# Side-chain swaps in a minibinder against a MarR family regulator

A proline set within a helix marked this site, its ring offering a small nonpolar surface among charged neighbours. It belonged to the target, a MarR family transcriptional regulator from Caulobacteraceae.

Target sequence: MTTTDIPLGRAIGLASRKWRLRLDERLRHLDLTQARWHVLLELKKADRMLSQKDLAARIGIEPPTLVRQLDDLERRGLVRREAIEGDRRTNAVYLTEAAGPVLDAILEIAEQVRREITGGLSRDDLATATRVIAHINERLDDK

Starting minibinder, 64 residues: MSEAEENEELYRRARRIARKAASSGEESVREEVEELLREARRRGRAIYFHVLLYFGWVLRRLRR

Predicted complex (target, then binder):
């Protein structure tokens, strides 16, 4: 059985898992799990302070799971947590300056992996695939 | 002082040393770098690597 014989939904899932595994392999030298570098990337994308609650929502994980990731990242000196004045239920989360080179490496490797995986595909094929997946995502968001 | 605060101090030291290296040359800070990295290594492999990355990152930015 080849990939072209698999229903589209299953093929998307398989590609997603394989892509993530390739990223994890290439990022292993940073000594960070996918969960942890995902947190760093979401903080970078926001480019502002986020509450732990907002960060958990953006990532799509449960708050206790996020707390464990933040404990490790803070121990490493890559993030800081500060109490929000008047709100004991959640903390603000910031990237530290030390996260800069780590994020630069993550982004560079992610781009390298993207180019390797999509190499040999035409711009038109890539644009079509992206458009098709975007359509599917929109239909999945409809309830 | 928490472990996180102690590790953050290592990054502040790395930045200070990188600034000195940029102004006075890398040889002027060799012993300070060795001491920094010995301390970082005692904190663990991850801390050692991140401190080393940060030192180089700051130094490159100062030379531009």
């Amino acid at each position: 059985m080849t990939t072209t014989d698999i229903p589209l939904g299953r093929a998307i899932g398989l590609a997603s898992r394989k892509w993530r595994l390739r990223l994890d392999e290439r990022l292993r030298h940073l000594d960070l799990t996918q969960a942890r570098w995902h947190v760093l990337l979401e903080l970078k994308k926001a480019d502002r302070m986020l509450s732990q609650k907002d960060l958990a929502a953006r990532i799509g994980i449960e708050p206790p799971t996020l707390v464990r990731q933040l404990d490790d990242l803070e121990r490493r000196g890559l993030v800081r947590r500060e109490a929000i004045e008047g709100d004991r239920r959640t903390n603000a989360v910031y990237l530290t300056e030390a996260a800069g080179p780590v994020l630069d490496a993550i982004l560079e490797i992610a781009e390298q992996v993207r180019r390797e995986i999509t190499g040999g595909l035409s711009r038109d094929d890539l644009a079509t695939a992206t458009r098709v997946i975007a359509h599917i995502n929109e239909r999945l968001d409809d309830k | 002082m928490s472990e996180a605060e102690e590790n953050e101090e290592l990054y502040r030291r790395a930045r200070r040393i990188a600034r000195k290296a940029a102004s006075s040359g890398e040889e002027s800070v060799r012993e300070e770098v060795e001491e920094l990295l010995r301390e970082a290594r005692r904190r663990g492999r991850a801390i050692y690597f991140h401190v080393l990355l940060y030192f180089g990152w700051v130094l490159r930015r100062l030379r531009r």

All structures and binding effects here were computed, and experiments might show something different.

At the start, the binder's helix 3 ran across the target from Asp31 and Arg76 to Pro101 and Asp104, while its helix 1 met target residues Arg75 to Gly77, Glu97 and Ala98. Each round made one or two swaps in the template, meaning the best design up to that point.

## Round 1: Ala4Asp + Trp57Val

The Ala4Asp + Trp57Val variant was dropped, with far worse predicted binding. Binder Ala4 had only grazed target Glu74 and Arg75, whereas Trp57 had covered target Glu97, Gly100 and Pro101 and hydrogen-bonded to Asp104. The variant could not be placed reliably on the target. Losing the large indole ring was a plausible cause, though the swaps were not separated.

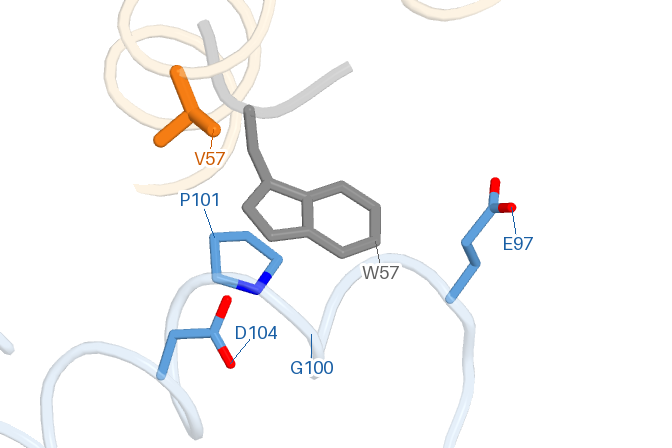
Trp57Val overlaid on the template's pose, with the old side chain gray, the new one orange, and target Glu97, Gly100, Pro101 and Asp104 blue. Here and below, any dashes link polar atoms that lie close in one sampled model; the text follows the consensus of the predictions, so the two can differ.

## Round 2: Arg45Lys

Swapping in Arg45Lys was predicted to leave an about equally good binder. Neither side chain made a lasting target contact from this spot on helix 3, and the positive charge was conserved. The template kept its arginine.

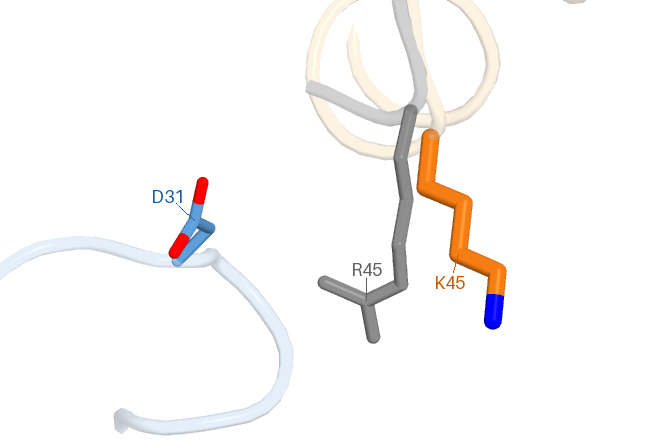
Arg45Lys, shown with target Asp31.

## Round 3: Tyr11Val

The computed verdict on Tyr11Val was greatly reduced binding. From helix 1, the tyrosine had hydrogen-bonded to the backbone of target Arg76 and rested against Gly77 and Ala98. With valine, no dependable binding arrangement emerged, probably because a short, branched side chain could replace neither the ring nor its hydroxyl.

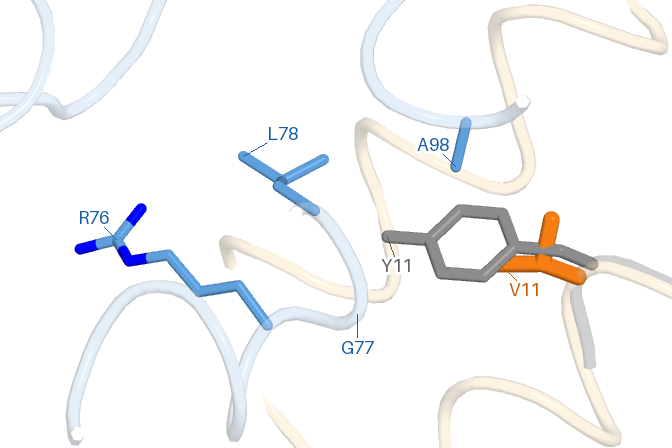
Tyr11Val overlaid on the template's pose, with target Arg76, Gly77, Leu78 and Ala98.

## Round 4: Trp57Gly

The Trp57Gly variant was discarded, as it was modelled to bind far worse. Glycine removed the entire side chain that had lain over target Pro101 and bonded to Asp104, and the binder's placement became uncertain. Its flexibility may also have loosened helix 3.

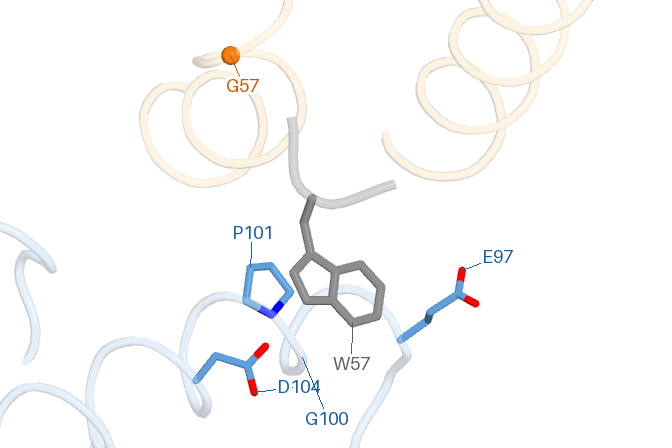
Trp57Gly overlaid on the template's pose, with target Glu97, Gly100, Pro101 and Asp104.

## Round 5: Ala46Leu + Tyr54Phe

Swapping in Ala46Leu + Tyr54Phe gave a stronger predicted binder, which became the template. Both positions lay on helix 3. Ala46 had touched target Asp31, and the longer leucine reached Arg76 as well. Phe54 gave up the tyrosine's hydrogen bond to target Glu97 but kept its ring against Glu97, Ala98 and Pro101.

The hydroxyl therefore seemed dispensable. The gain could have come from leucine covering more surface, from no longer taking a hydroxyl partly out of water, or from both.

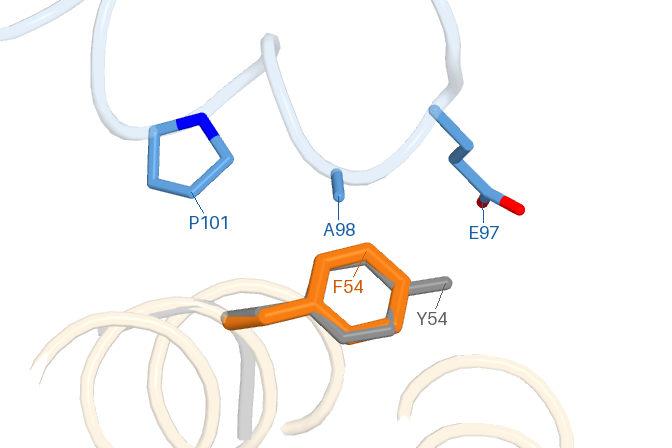
Tyr54Phe, shown with target Glu97, Ala98 and Pro101.

## Round 6: Trp57Leu

The verdict on Trp57Leu was a large loss of predicted binding. In this template the tryptophan had lain against target Gly100 and Pro101, still bonded to Asp104, and without it no convincing complex formed. Leucine is hydrophobic and favors helices, so those traits alone seemed insufficient. The position apparently needed the indole's flat face, its hydrogen-bond donor, or both.

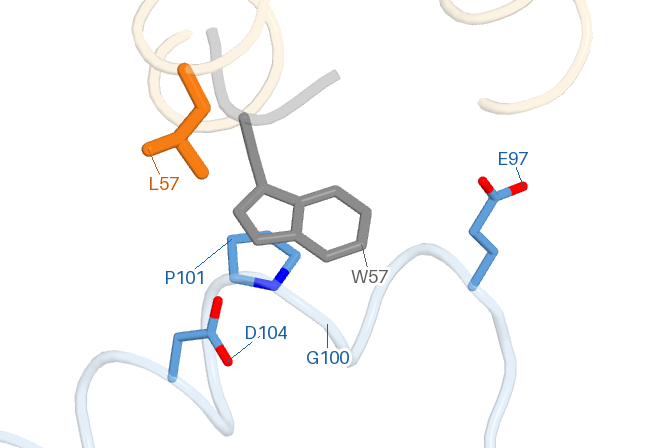
Trp57Leu overlaid on the template's pose, with target Glu97, Gly100, Pro101 and Asp104.

## Round 7: Glu8Asp + Arg15Phe

The Glu8Asp + Arg15Phe variant was set aside, with much weaker binding expected. On helix 1, Glu8 had formed a salt bridge with target Arg80, and Arg15 with target Glu97. The variant had no trustworthy position on the target. Aspartate shortened the acid's reach and phenylalanine removed the positive charge, so either swap could have been responsible.

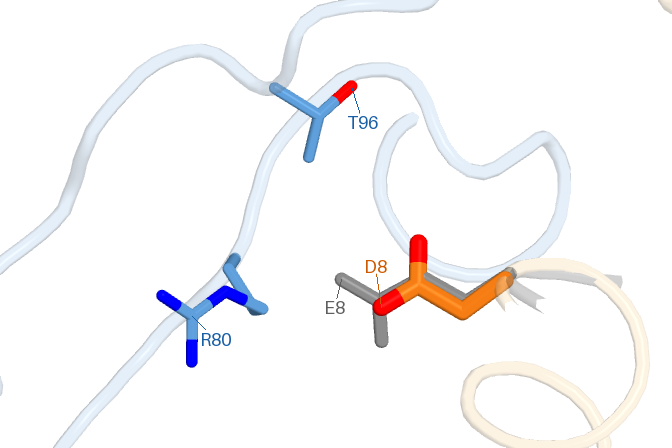
Glu8Asp, shown with target Arg80 and Thr96.

## Round 8: Phe54Val

Swapping in Phe54Val was predicted to leave a far weaker binder. The ring had spanned target Glu97, Ala98 and Pro101, and with valine the complex was poorly defined. Tyrosine and phenylalanine had both fitted here, which suggested that the patch needed a broad side chain with more reach than valine offered.

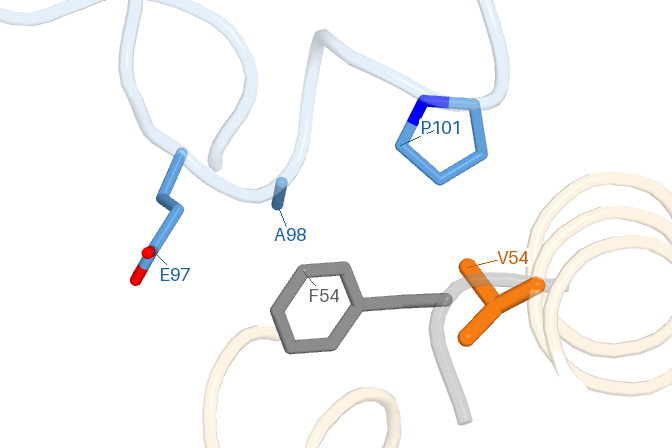
Phe54Val, shown with target Glu97, Ala98 and Pro101.

## Round 9: Arg15His + Phe54Asn

The modelled verdict on Arg15His + Phe54Asn was sharply reduced binding. Both original residues had met target Glu97, Arg15 through a salt bridge and Phe54 through packing that extended to Ala98 and Pro101. No reliable fit remained. Histidine is shorter than arginine and mostly neutral, and asparagine is small and polar, so each could have contributed.

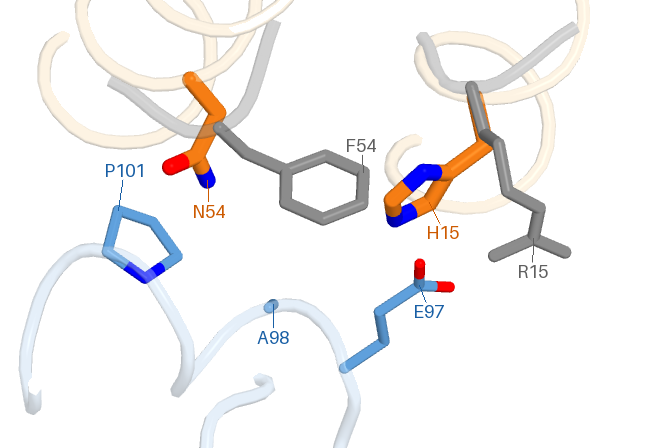
Arg15His + Phe54Asn overlaid on the template's pose, with target Glu97, Ala98 and Pro101.

## Round 10: Tyr11Gln

The Tyr11Gln variant was dropped, being computed to bind far worse. Glutamine could in principle have donated a hydrogen bond to the backbone of target Arg76, as tyrosine had, yet the binder found no clear seat. Together with the valine result, this pointed to a need for the rigid ring, which both covered target Gly77 and Ala98 and positioned the hydroxyl.

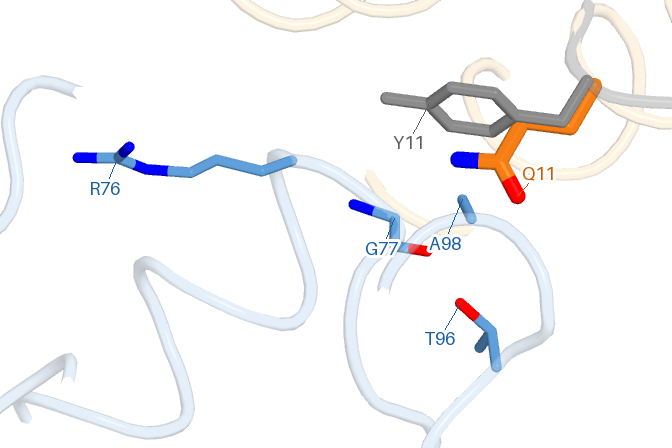
Tyr11Gln overlaid on the template's pose, with target Arg76, Gly77, Thr96 and Ala98.

## Round 11: Ile47Gln

Swapping in Ile47Gln left a much weaker binder in the prediction. The isoleucine, on helix 3, had leaned on target Arg76, while the glutamine variant could not be located with confidence. A polar amide may have been a poor substitute for isoleucine's particular nonpolar shape.

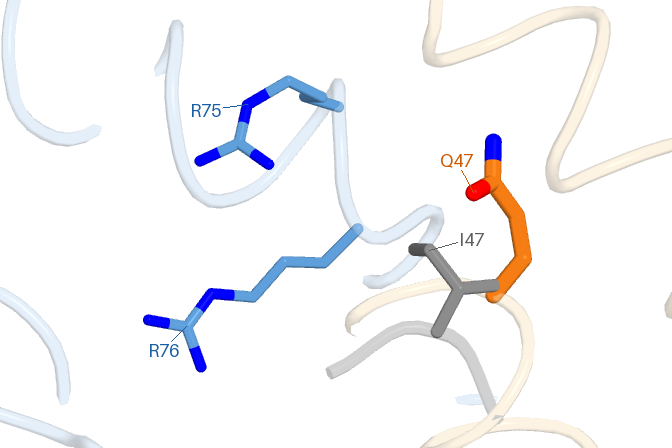
Ile47Gln overlaid on the template's pose, with target Arg75 and Arg76.

## Round 12: Phe49Lys

The predicted verdict on Phe49Lys was improved binding, and the swap joined Leu46 and Phe54 in the template. The phenylalanine on helix 3 had touched target Leu30. Lysine instead hydrogen-bonded to the backbone of target His29, and binder Leu46 picked up contact with Leu30. A flexible chain ending in an amine seemed to add a polar anchor while a neighbour took over the packing.

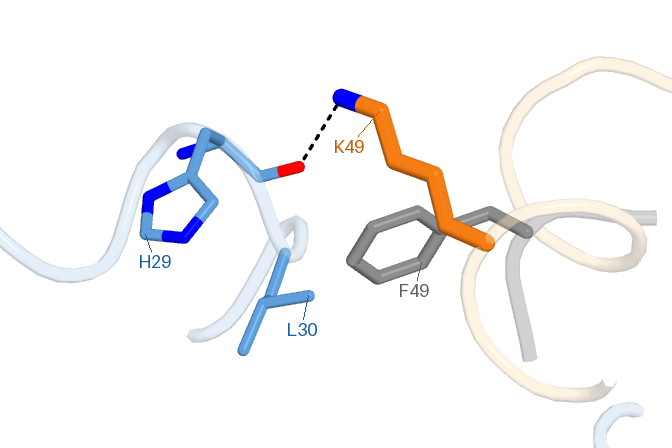
Phe49Lys, shown with target His29 and Leu30.

## Round 13: Asn7Arg

The Asn7Arg variant was not kept, since it was expected to bind worse. On helix 1, asparagine had hydrogen-bonded to the backbone of target Arg75. Arginine did likewise, also lying against that residue and bonding to the backbone of Glu74. Elsewhere, binder Arg45 and Lys49 gained salt bridges to target Asp31, and binder His50 met target Leu78.

However, binder Glu3, Ala4 and Leu46 lost their packing against target Arg75, Glu74 and Leu30, respectively. The bulkier residue may have shifted the binder, trading close fit for less valuable polar contacts.

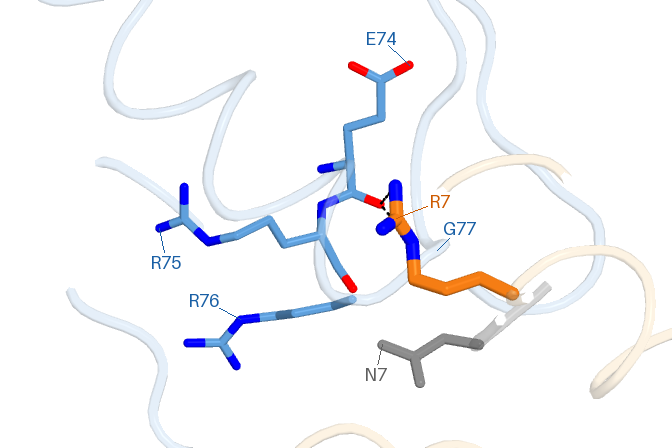
Asn7Arg, shown with target Glu74, Arg75, Arg76 and Gly77.

## Round 14: Glu3Gln + Ala4Val

Swapping in Glu3Gln + Ala4Val was modelled to leave a weaker binder. Near the start of helix 1, Gln3 still touched target Arg75 but lacked glutamate's complementary charge. Val4 kept alanine's contact with target Glu74 and lost that with Arg75. The missing charge and the added bulk were both possible causes.

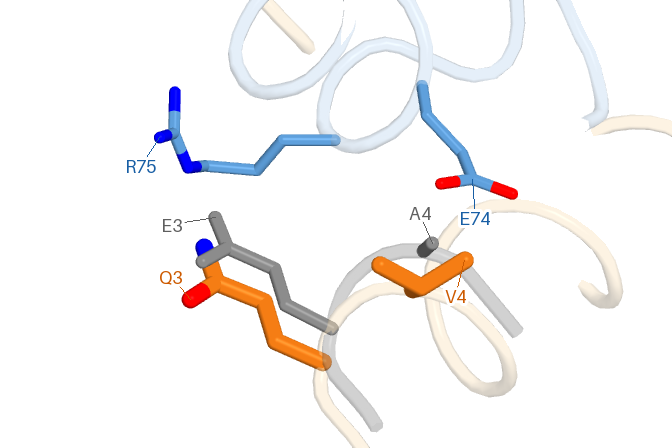
Glu3Gln + Ala4Val, shown with target Glu74 and Arg75.

## Round 15: Glu3Asp + Phe54Val

The computed verdict on Glu3Asp + Phe54Val was severely reduced binding. Binder Glu3 had rested on target Arg75 and binder Phe54 on the patch around target Pro101, but the variant gave no credible complex. Phe54Val alone had caused a large predicted loss in round 8, so little could be learned about Glu3Asp.

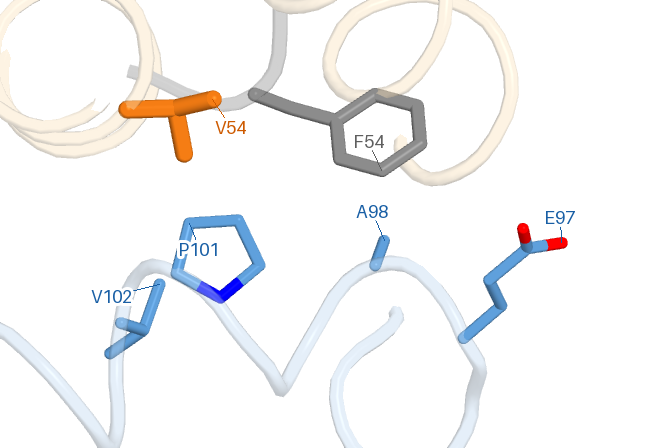
Phe54Val, shown with target Glu97, Ala98, Pro101 and Val102.

## Round 16: Ile47Leu

The Ile47Leu variant was discarded, with far worse predicted binding. Isoleucine only brushed target Arg76 in this template, as did leucine. Binder Lys49 gained a salt bridge to target Asp31, while binder Leu46 lost touch with target Leu30. These modest changes did not explain the size of the loss. Isoleucine's branching near the backbone, absent in both leucine and glutamine, may have mattered to the binder's own packing.

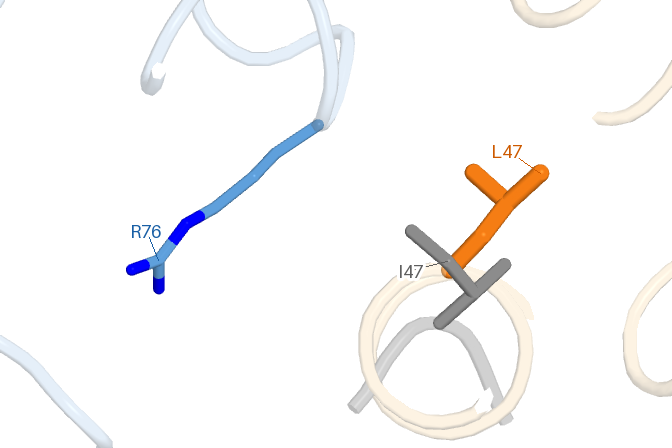
Ile47Leu, shown with target Arg76.

## Round 17: Arg61Lys

Swapping in Arg61Lys was expected to leave binding about as good as before, and the template stayed unchanged. Near the end of helix 3, neither residue engaged the target consistently, which probably made the two positive side chains interchangeable.

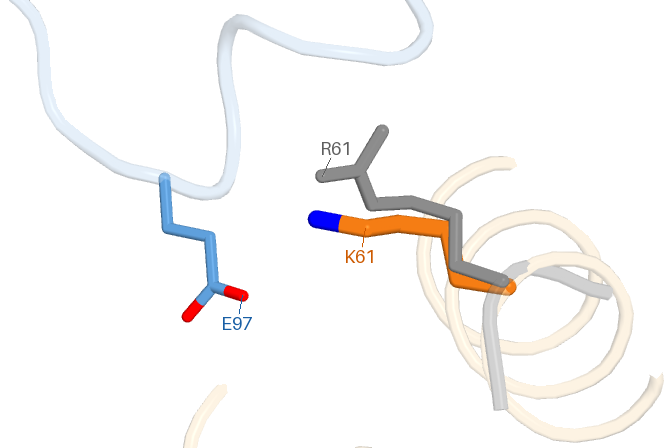
Arg61Lys, shown with target Glu97.

## Round 18: Leu53Met

The modelled verdict on Leu53Met was improved binding, and the swap was kept. From helix 3, leucine had reached only target Pro101. Methionine held that contact and extended to target Leu30 and Val102, while binder Lys49 also settled against Leu30. The longer, unbranched chain appeared to bridge nonpolar surfaces on separate target helices.

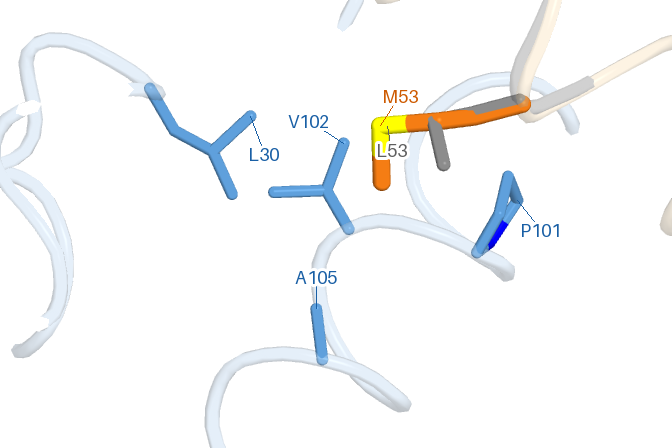
Leu53Met, shown with target Leu30, Pro101, Val102 and Ala105.

## Ala46Leu + Phe49Lys + Leu53Met + Tyr54Phe

The best design overall came from round 18 and carried these four swaps, all on helix 3. It was predicted to bind far better than the starting design, with a confidently modelled interface.

Final sequence: MSEAEENEELYRRARRIARKAASSGEESVREEVEELLREARRRGRLIYKHVLMFFGWVLRRLRR

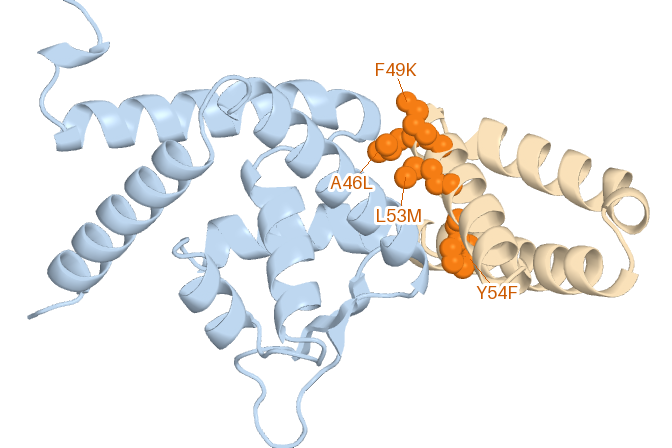
The whole final complex, with the target pale blue, the binder pale orange and the side chains that differ from the start as orange spheres.

## What this target wants from a binder

The predictions favored large, mostly nonpolar side chains around target Pro101: a binder tryptophan at 57 that also bonded to target Asp104, an aromatic ring at 54, and a flexible methionine at 53 reaching target Leu30 and Val102. Toward target His29 to Asp31, they preferred lysine to phenylalanine at binder position 49, and favored leucine at 46, though this was tested only together with Phe54. Isoleucine was preferred at 47, for unclear reasons. Binder His50 lay against target Arg76 but was never varied.

On helix 1, the predictions favored tyrosine at 11 and a compact asparagine at 7, both bonding to the target's backbone. Binder Glu3, Glu8 and Arg15 paired with target Arg75, Arg80 and Glu97, and a small Ala4 fitted against target Glu74 and Arg75, although those binder positions were probed only in double swaps.

The changes to avoid, by these predictions, were replacing the rings at binder positions 11, 54 or 57 with smaller nonaromatic residues, altering Ile47 even to leucine, and putting arginine at 7. Exchanging arginine for lysine at the peripheral positions 45 and 61 brought no clear predicted gain or loss.